Our target is a Knr4/Smi1-like domain-containing protein from Gammaproteobacteria.

Here is its sequence: MTTTTFSDIGSQLSKSDLAEIEKRLGFQLPDTLKVFYLQTNGGTPEPDHWIGDDDFEPIYVSGFLKMKDTSPGESSLEDTYQNGISKGFIPTHLLPFALDWGNNYICIDMTGKVFFLATDSWHDDLSMEDNVKKNTRLLCNTLDEFIDSLVSEDEAYG

And here is the starting minibinder: DMTMDEVFELLRRVRRRLREGADPDEVIREVERLLEEERDPEVRERLEYLLKYIERYRDRLRRQ

Folding the sequences together gives this model.
């Protein structure tokens, strides 16, 4: 059993930090996401690949988004969501919390399910609903399952 | 020097070209030329992973 660890973790968050973010976003974050972020404010996972049971390409998880304070050149989780809504790349019910190596979104819904949203295949001439239907894939039923299922690059491509 | 936005657009373009039947070896050479000139460590990391992606794609085609 592989234990996923995180490096380059953001500043420690408080419950009041999360409440401020929820107020800014206008909804409550999923409980499983809050539990994780109180312990680990984003960062780079090791191992860092997700694989499915089909011919779906392995996902290289480049990082979990940080909340509140970020490094230069990085967008926070809350900014990423708001920008994605503003640009029409994210449906309101999916909250990105991680990115792949091509800046596609790894999202969590309000029930805690984890989805991959392929924004690099987005068609500007399709509706949001059609783009989401075409470009969204369920990865795991829970955040913990997603994190615990990560494998190394060699394992994903072995 | 490439920006990260330009890197992400390159990734998108490469994936599309490969699906459309572009010669993977030609695409590899294009990315190698970019990598020779690039100094930003983050950009270099993404370009190096992109090279591996193209090589893996080529290997899958040869097995079909």
């Amino acid at each position: 059993m592989t234990t996923t660890t995180f490096s380059d973790i953001g500043s420690q968050l408080s419950k009041s930090d999360l409440a401020e973010i929820e107020k800014r976003l206008g909804f409550q974050l999923p409980d499983t996401l809050k539990v994780f972020y109180l312990q680990t404010n984003g960062g780079t996972p090791e191992p860092d690949h997700w694989i499915g049971d089909d011919d779906f390409e392995p996902i290289y998880v480049s990082g979990f988004l940080k909340m509140k304070d970020t490094s230069p050149g990085e967008s926070s989780l809350e900014d990423t969501y708001q920008n994605g809504i503003s640009k029409g790349f994210i449906p309101t019910h999916l909250l990105p919390f991680a990115l792949d190596w091509g800046n596609n979104y790894i999202c969590i819904d309000m029930t805690g399910k984890v989805f991959f949203l392929a924004t690099d295949s987005w068609h500007d001439d399709l509706s949001m609903e059609d783009n989401v239907k075409k470009n969204t894939r369920l990865l795991c039923n829970t955040l913990d399952e997603f994190i615990d299922s990560l494998v190394s690059e060699d394992e994903a491509y072995g | 020097d490439m920006t990260m936005d330009e890197v992400f657009e390159l990734l998108r373009r490469v994936r599309r070209r490969l699906r459309e039947g572009a010669d993977p070896d030609e695409v590899i050479r294009e990315v190698e030329r970019l990598l020779e000139e690039e100094r930003d460590p983050e950009v270099r990391e993404r370009l190096e992973y992109l090279l591996k992606y193209i090589e893996r794609y080529r290997d899958r085609l040869r097995r079909q």

Every structure and outcome that follows is a computed prediction, plausible but untested by experiment.

## Candidate 1

We begin in the binder's first helix. The predicted consequence of Leu11 to Phe and Arg12 to Tyr is greatly weakened binding. In the starting design, Leu11 rests against the target's Trp101, and Arg12 against its Asp120. With two aromatic rings there, the binder cannot be placed reliably. Crowding beside the tryptophan could be responsible, as could losing a positive charge near the aspartate. The starting design remains our incumbent, the best so far.

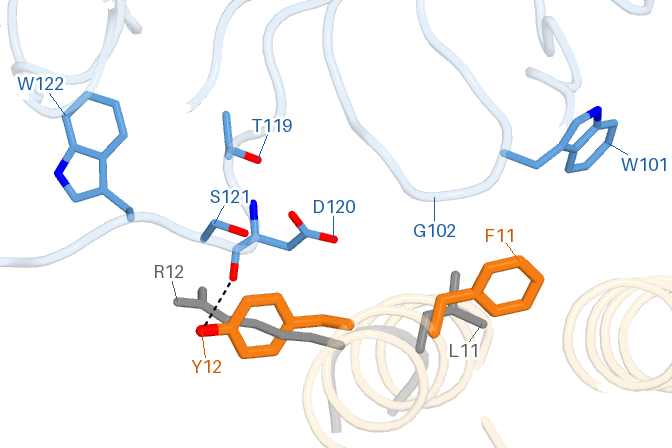
Leu11 to Phe and Arg12 to Tyr, with old side chains in gray, new ones in orange, and target residues including Trp101 and Asp120 in blue. These views use one predicted model apiece and draw its polar contacts as dashes; the description keeps to bonds found in a majority of the models.

## Candidate 2

For Tyr49 to Arg, Leu50 to Ile and Lys52 to Glu, all in helix 3, the computed result is far weaker binding. The incumbent's Tyr49 hydrogen-bonds to the target's His49 and nestles among its Tyr60, Trp101 and Glu153. Binder Leu50 also touches that tryptophan, while Lys52 forms a salt bridge with that glutamate. No dependable complex emerges, perhaps because we lose a well-surrounded ring and turn a charge attraction into repulsion. We keep none of this.

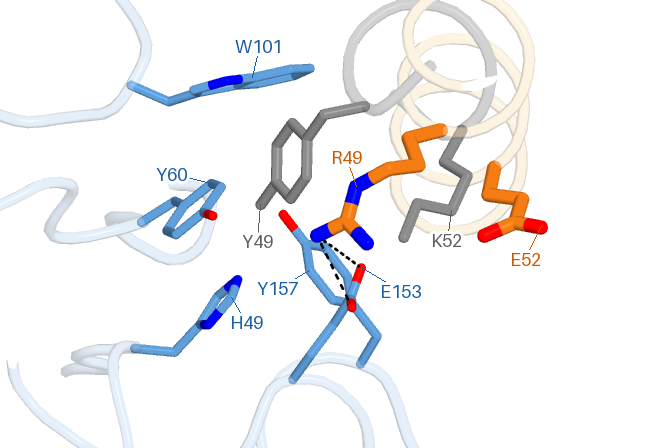
Tyr49 to Arg and Lys52 to Glu, near the target's His49, Tyr60, Trp101 and Glu153.

## Candidate 3

Now the binder is modified through Phe8 to Tyr, Arg19 to Lys and Arg56 to His, and its predicted affinity rises. In helix 1, Lys19 hydrogen-bonds to the target's Ser121, where arginine had no lasting partner. Tyr8 only grazes target Trp101, whereas phenylalanine lay against target Gly102 and Asn103. In helix 3, position 56 trades a salt bridge to target Glu153 for a hydrogen bond to Glu57 and contact with Pro58, still touching the target's Tyr157.

The new bond to serine may help, but we cannot separate the three effects. This candidate becomes the incumbent.

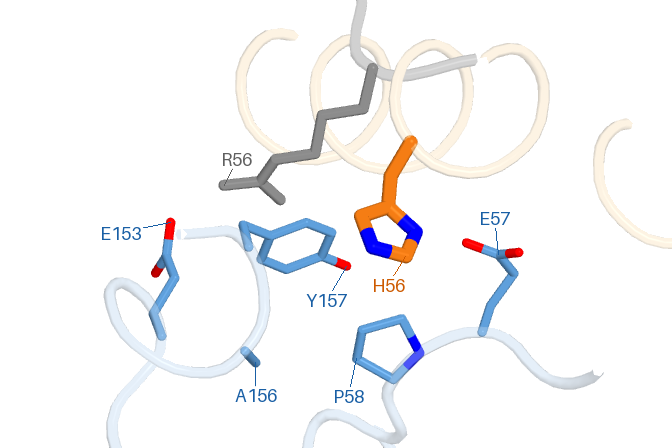
Arg56 to His, among the target's Glu57, Pro58, Glu153 and Tyr157.

## Candidate 4

Leu11 to Trp, Arg12 to Leu and Arg16 to Tyr leave the modelled hold on the target much looser than the incumbent's. There, Arg12 hydrogen-bonds to the target's Gly102 and Thr119, and Arg16 to the backbone of its Trp122. A leucine side chain cannot make such bonds, and tryptophan at 11 may be too bulky beside target Trp101. With no trustworthy structure, these remain inferences. The incumbent stays.

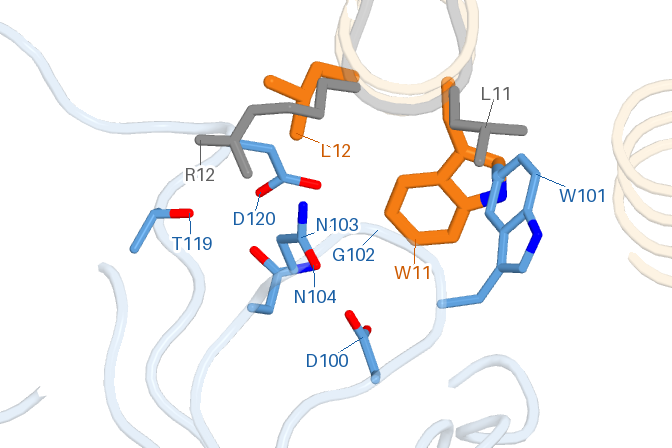
Leu11 to Trp and Arg12 to Leu, beside the target's Trp101, Gly102, Thr119 and Asp120.

## Candidate 5

After Leu11 to Asp and Arg60 to Lys, the binder is predicted to hold on far more loosely than the incumbent. Its placement becomes uncertain. Aspartate would put a charge where leucine covered target Trp101, which is usually costly. Near the end of helix 3, Arg60 bonded to the backbone of target Asp55 and paired with Glu57; lysine keeps the charge but may not serve both partners. We discard the pair.

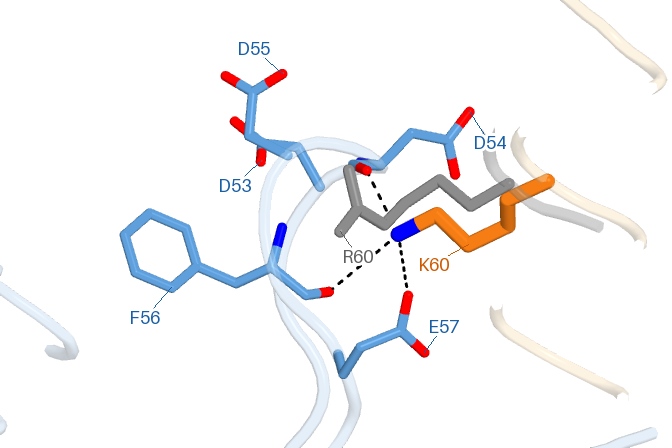
Arg60 to Lys, alongside the target's Asp55, Phe56 and Glu57.

## Candidate 6

Should the binder carry Leu11 to Ile and Leu50 to Ile, its affinity is expected to rise. These positions meet the target's Trp101 from helices 1 and 3, both before and after, so the contacts do not explain the gain. Isoleucine keeps leucine's size and hydrophobicity but branches nearer the backbone, which might adjust the fit. Both substitutions pass into the new incumbent.

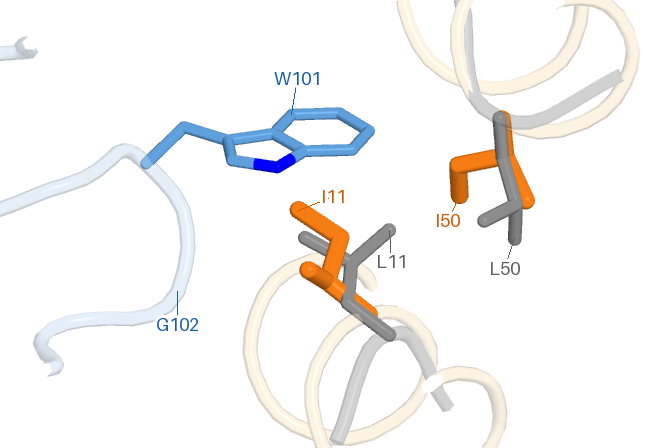
Leu11 to Ile and Leu50 to Ile, with the target's Trp101 and Gly102.

## Candidate 7

The consequence of Lys19 to Arg and Tyr53 to Asn is sharply weakened predicted binding. Lys19 had bonded to target Ser121, and the Tyr53 ring in helix 3 had leaned on target Glu57. Now no convincing arrangement appears. Since the starting design docked with arginine at 19, losing the ring is a tempting explanation, though it is not tested alone. The incumbent stands.

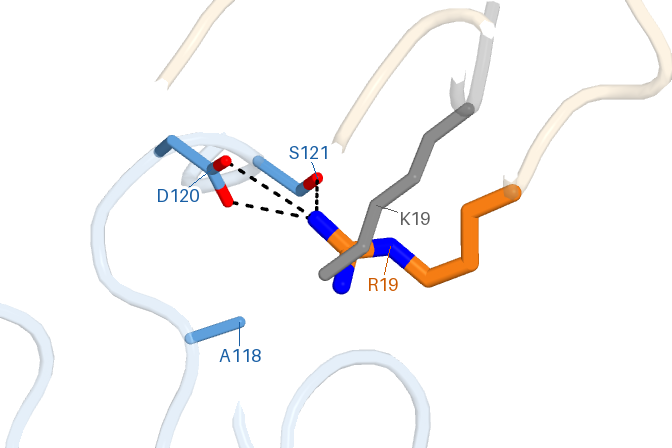
Lys19 to Arg, near the target's Ala118, Asp120 and Ser121.

## Candidate 8

For Arg12 to Gln and Arg60 to Glu, the calculation gives weaker binding. Gln12 retains the bond to the target's Gly102 backbone and contact with its Asp120, but loses the bond to Thr119. Glu60 gives up the salt bridge to target Glu57, touches Phe56, and brings its negative charge close to the target's Asp55. New interactions elsewhere, including a bridge from binder Arg15 to target Glu57, apparently fail to compensate. Neither substitution is kept.

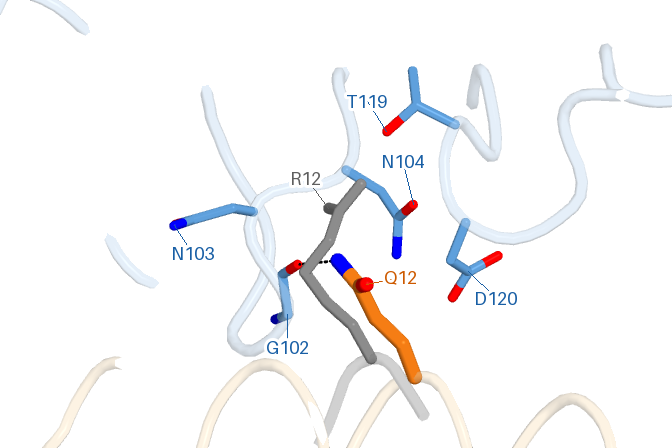
Arg12 to Gln, beside the target's Gly102, Thr119 and Asp120.

## Candidate 9

Here the binder changes through Arg16 to Lys, Tyr49 to Phe and Arg60 to Glu, and its computed affinity falls steeply. No binding position is well supported. Phenylalanine lacks the hydroxyl with which Tyr49 bonds to the target's His49 and Tyr157. However, Glu60 again brings acid toward acid, and Lys16 may not preserve the bond to the target's Trp122 backbone, so we cannot single out the hydroxyl. We retain the incumbent.

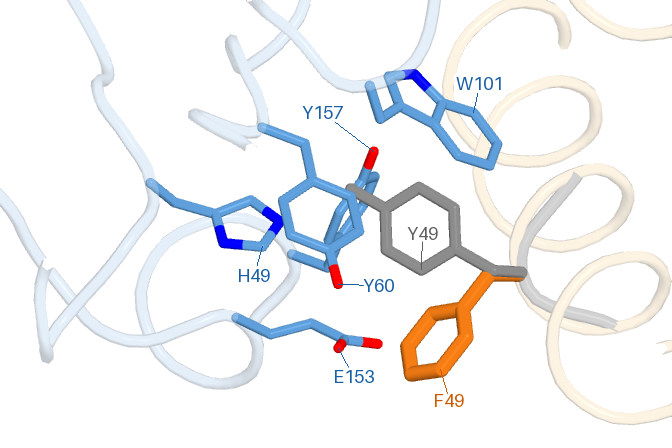
Tyr49 to Phe, laid onto the incumbent's pose, with the target's His49, Tyr60, Trp101 and Tyr157.

## Candidate 10

Ile11 to Ala, Arg16 to Gln and Tyr49 to Trp leave the predicted grip far looser than the incumbent's. Lacking a reliable complex, we reason from the old contacts. Alanine would cover less of target Trp101, glutamine might fall short of target Trp122, and tryptophan may not fit the niche that tyrosine occupied. All three are dropped.

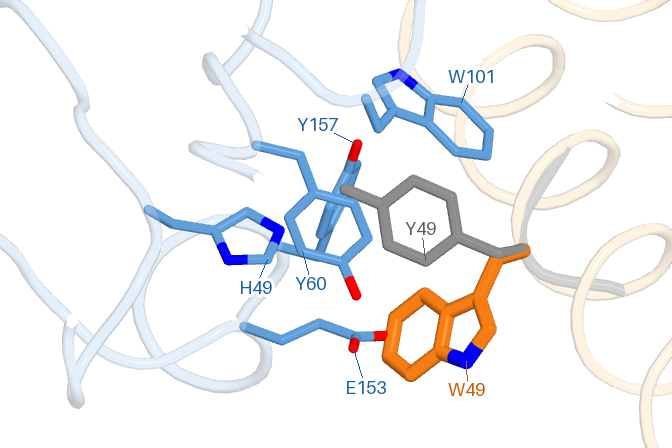
Tyr49 to Trp, overlaid on the incumbent's pose, among the target's His49, Tyr60, Trp101 and Glu153.

## Candidate 11

After Lys52 to Trp, His56 to Asp and Arg60 to Tyr, the modelled binder holds on much more loosely than the incumbent. This stretch of helix 3 faces acids: Lys52 paired with target Glu153, while His56 and Arg60 engaged target Glu57. Removing two positive charges and adding a negative one plausibly spoils that match, although the new geometry is unresolved. Nothing carries forward.

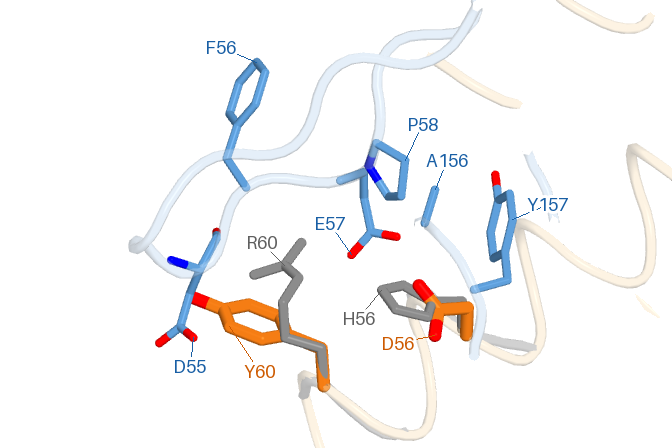
His56 to Asp and Arg60 to Tyr, set in the incumbent's pose, near the target's Asp55, Glu57 and Tyr157.

## Candidate 12

Should the binder carry Arg46 to Tyr, Lys52 to Leu and Tyr57 to Lys, its affinity is predicted to fall a long way. Position 46 just brushes target Trp101 either way. Leu52 touches the target's Glu153 and Tyr157 but cannot keep the salt bridge, while Lys57 turns a simple contact with target Glu57 into a charge pair. Binder Tyr53 also gains a hydrogen bond to that glutamate.

Over in helix 1, though, Arg12 and Arg16 lose their hydrogen bonds to the target. Changes on one helix may thus unsettle another, and we stay with the incumbent.

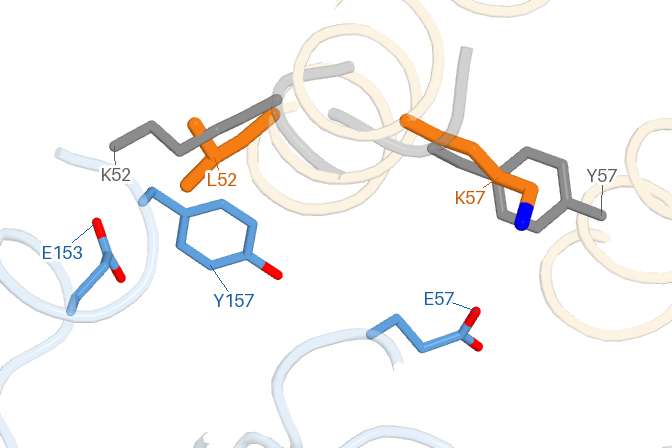
Lys52 to Leu and Tyr57 to Lys, with the target's Glu57, Glu153 and Tyr157.

## Candidate 13

The modelled consequence of Ile11 to Asp and Arg12 to Asn is severely weakened binding. As with the earlier aspartate at 11, no clear docking results, consistent with a charge being unwelcome against target Trp101. Asparagine may also be too short to reproduce Arg12's bonds to the target's Gly102 and Thr119. The incumbent is unchanged.

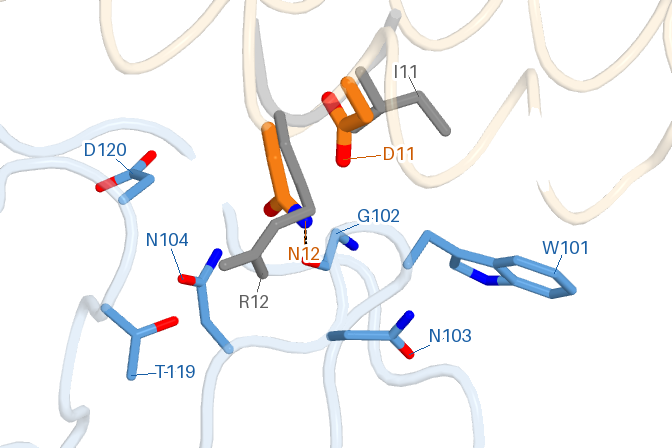
Ile11 to Asp and Arg12 to Asn, facing the target's Trp101, Gly102, Thr119 and Asp120.

## Candidate 14

For Tyr53 to Phe, His56 to Phe and Tyr57 to Ile, computed binding is essentially unaltered. Phe53 keeps contact with target Glu57 and adds Trp101. Phe56 loses histidine's hydrogen bond but still lies against the target's Pro58 and Tyr157. Ile57 only skims target Glu57, whose salt bridge passes from binder Arg60 to Arg15. Retaining rings at 53 and 56 may be enough to offset the lost polar groups. With no clear gain, the incumbent stays.

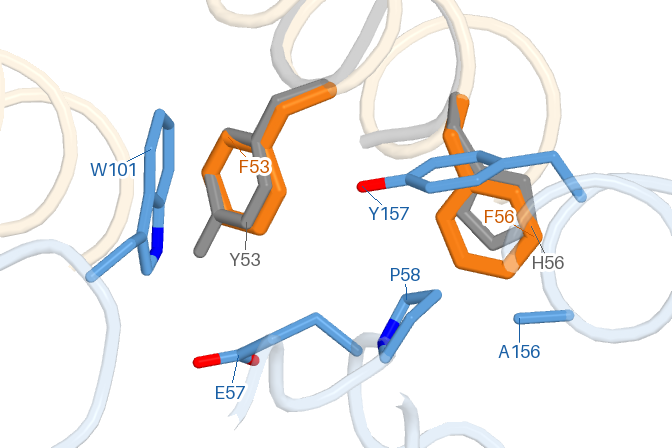
Tyr53 to Phe and His56 to Phe, among the target's Glu57, Pro58, Trp101 and Tyr157.

## Candidate 15

The binder is now altered through Arg15 to His, Tyr53 to Lys and His56 to Met, and its expected affinity drops sharply. Histidine, shorter and mostly neutral, is a poor substitute in Arg15's salt bridge to target Asp120. The binder's rings at 53 and 56, both beside target Glu57, also give way to flexible chains. Any of these might matter, but the complex is too uncertain to tell. We set this candidate aside.

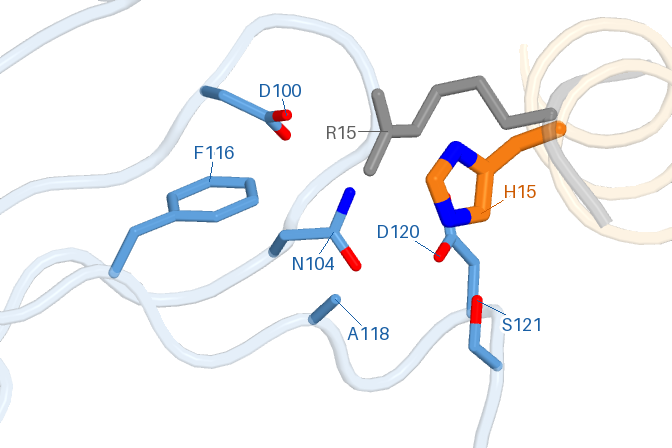
Arg15 to His, superimposed on the incumbent's pose, near the target's Asp100, Phe116 and Asp120.

## Candidate 16

Tyr53 to Lys, Tyr57 to Val and Arg60 to Tyr leave the computed hold much looser than the incumbent's. All three original side chains met the target's Glu57. You might expect lysine at 53 to replace the salt bridge lost at 60, yet no credible bound arrangement appears. A complementary charge seemingly cannot make up for everything removed here. The incumbent remains.

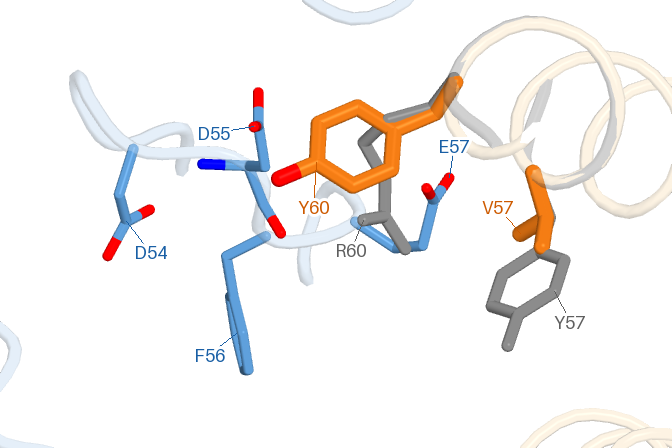
Tyr57 to Val and Arg60 to Tyr, laid onto the incumbent's pose, beside the target's Asp55, Phe56 and Glu57.

## Candidate 17

After Ile11 to Lys, Arg15 to Glu and Lys52 to Phe, the binder is expected to hold on far more loosely than the incumbent. We have no dependable structure, but each substitution has a plausible cost. Lys11 brings charge to target Trp101, Glu15 would repel target Asp120, and Phe52 cannot form a salt bridge with target Glu153. We adopt none of them.

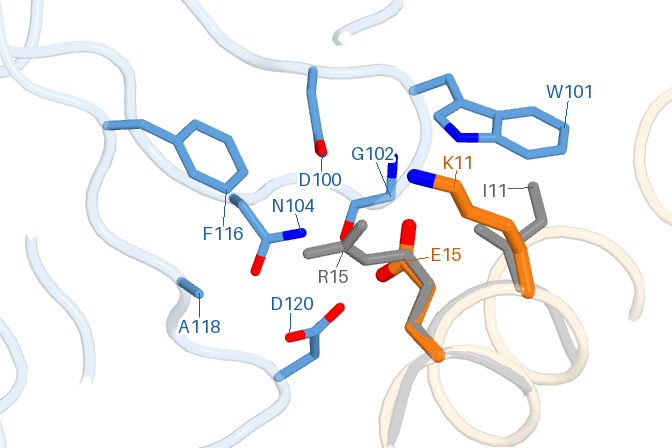
Ile11 to Lys and Arg15 to Glu, placed in the incumbent's pose, with the target's Asp100, Trp101 and Asp120.

## Candidate 18

Should the binder carry Arg15 to Lys, Ile50 to Leu and His56 to Arg, its predicted affinity rises. Lys15 preserves the salt bridge to target Asp120, and Leu50 still meets target Trp101. Arg56 leaves the target's Glu57 and Pro58 and regains its original bridge to Glu153.

Elsewhere, binder Glu45 gains a hydrogen bond to target Tyr60, and binder Arg46 gains one to the target's Trp101 backbone, while Arg16 and Tyr49 let go of target Trp122 and Tyr157, respectively. Two of these substitutions restore starting residues, reminding us that a successful group need not owe its gain to every member. All three are kept.

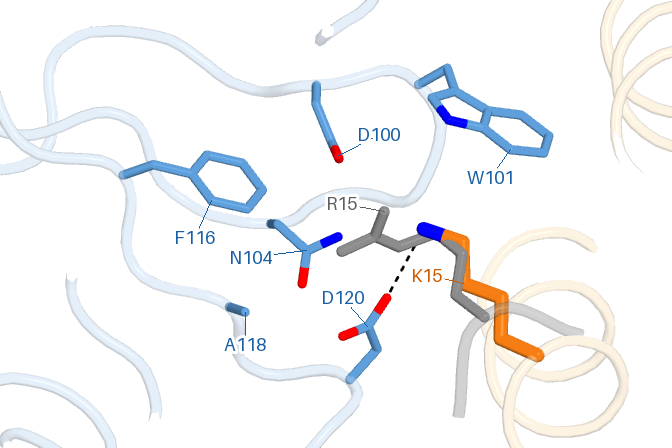
Arg15 to Lys, near the target's Asp100, Trp101 and Asp120.

## What the predictions favor

Candidate 18 is the best overall, with far stronger predicted binding than the start and a confidently modelled interface. Its net substitutions are Phe8 to Tyr, Leu11 to Ile, Arg15 to Lys and Arg19 to Lys.

Here is its sequence: DMTMDEVYELIRRVKRRLKEGADPDEVIREVERLLEEERDPEVRERLEYLLKYIERYRDRLRRQ

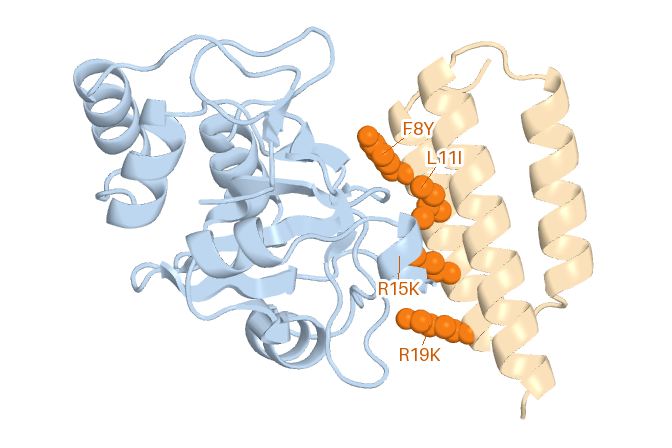
The whole final complex, with the target pale blue, the binder pale orange, and side chains that differ from the start as orange spheres.

So what does this target want? Because the substitutions come in groups, our answers are inferences. The predictions favor medium-sized aliphatic side chains against the target's Trp101, here Ile11 and Leu50. Beside them, they favor tyrosine at binder position 49, bonding to target His49, and an aromatic ring at 53, where phenylalanine also appears acceptable.

Around that center, they favor positive charges facing the target's acids: binder Arg12 and Lys15 at Asp120, and binder Lys52 and Arg56 at Glu153, although position 56 also accommodates a ring. The binder's Lys19, Glu45 and Arg46 add hydrogen bonds, and its Tyr8 covers target Gly102 and Asn103.

On the binder, the predictions argue against charged, tiny or bulky aromatic residues at 11, against replacing Arg12 or Tyr49, and against losing the ring at 53 or the positive charge at 52. They also disfavor acids at 15, 52, 56 and 60, where the target already presents negative charge.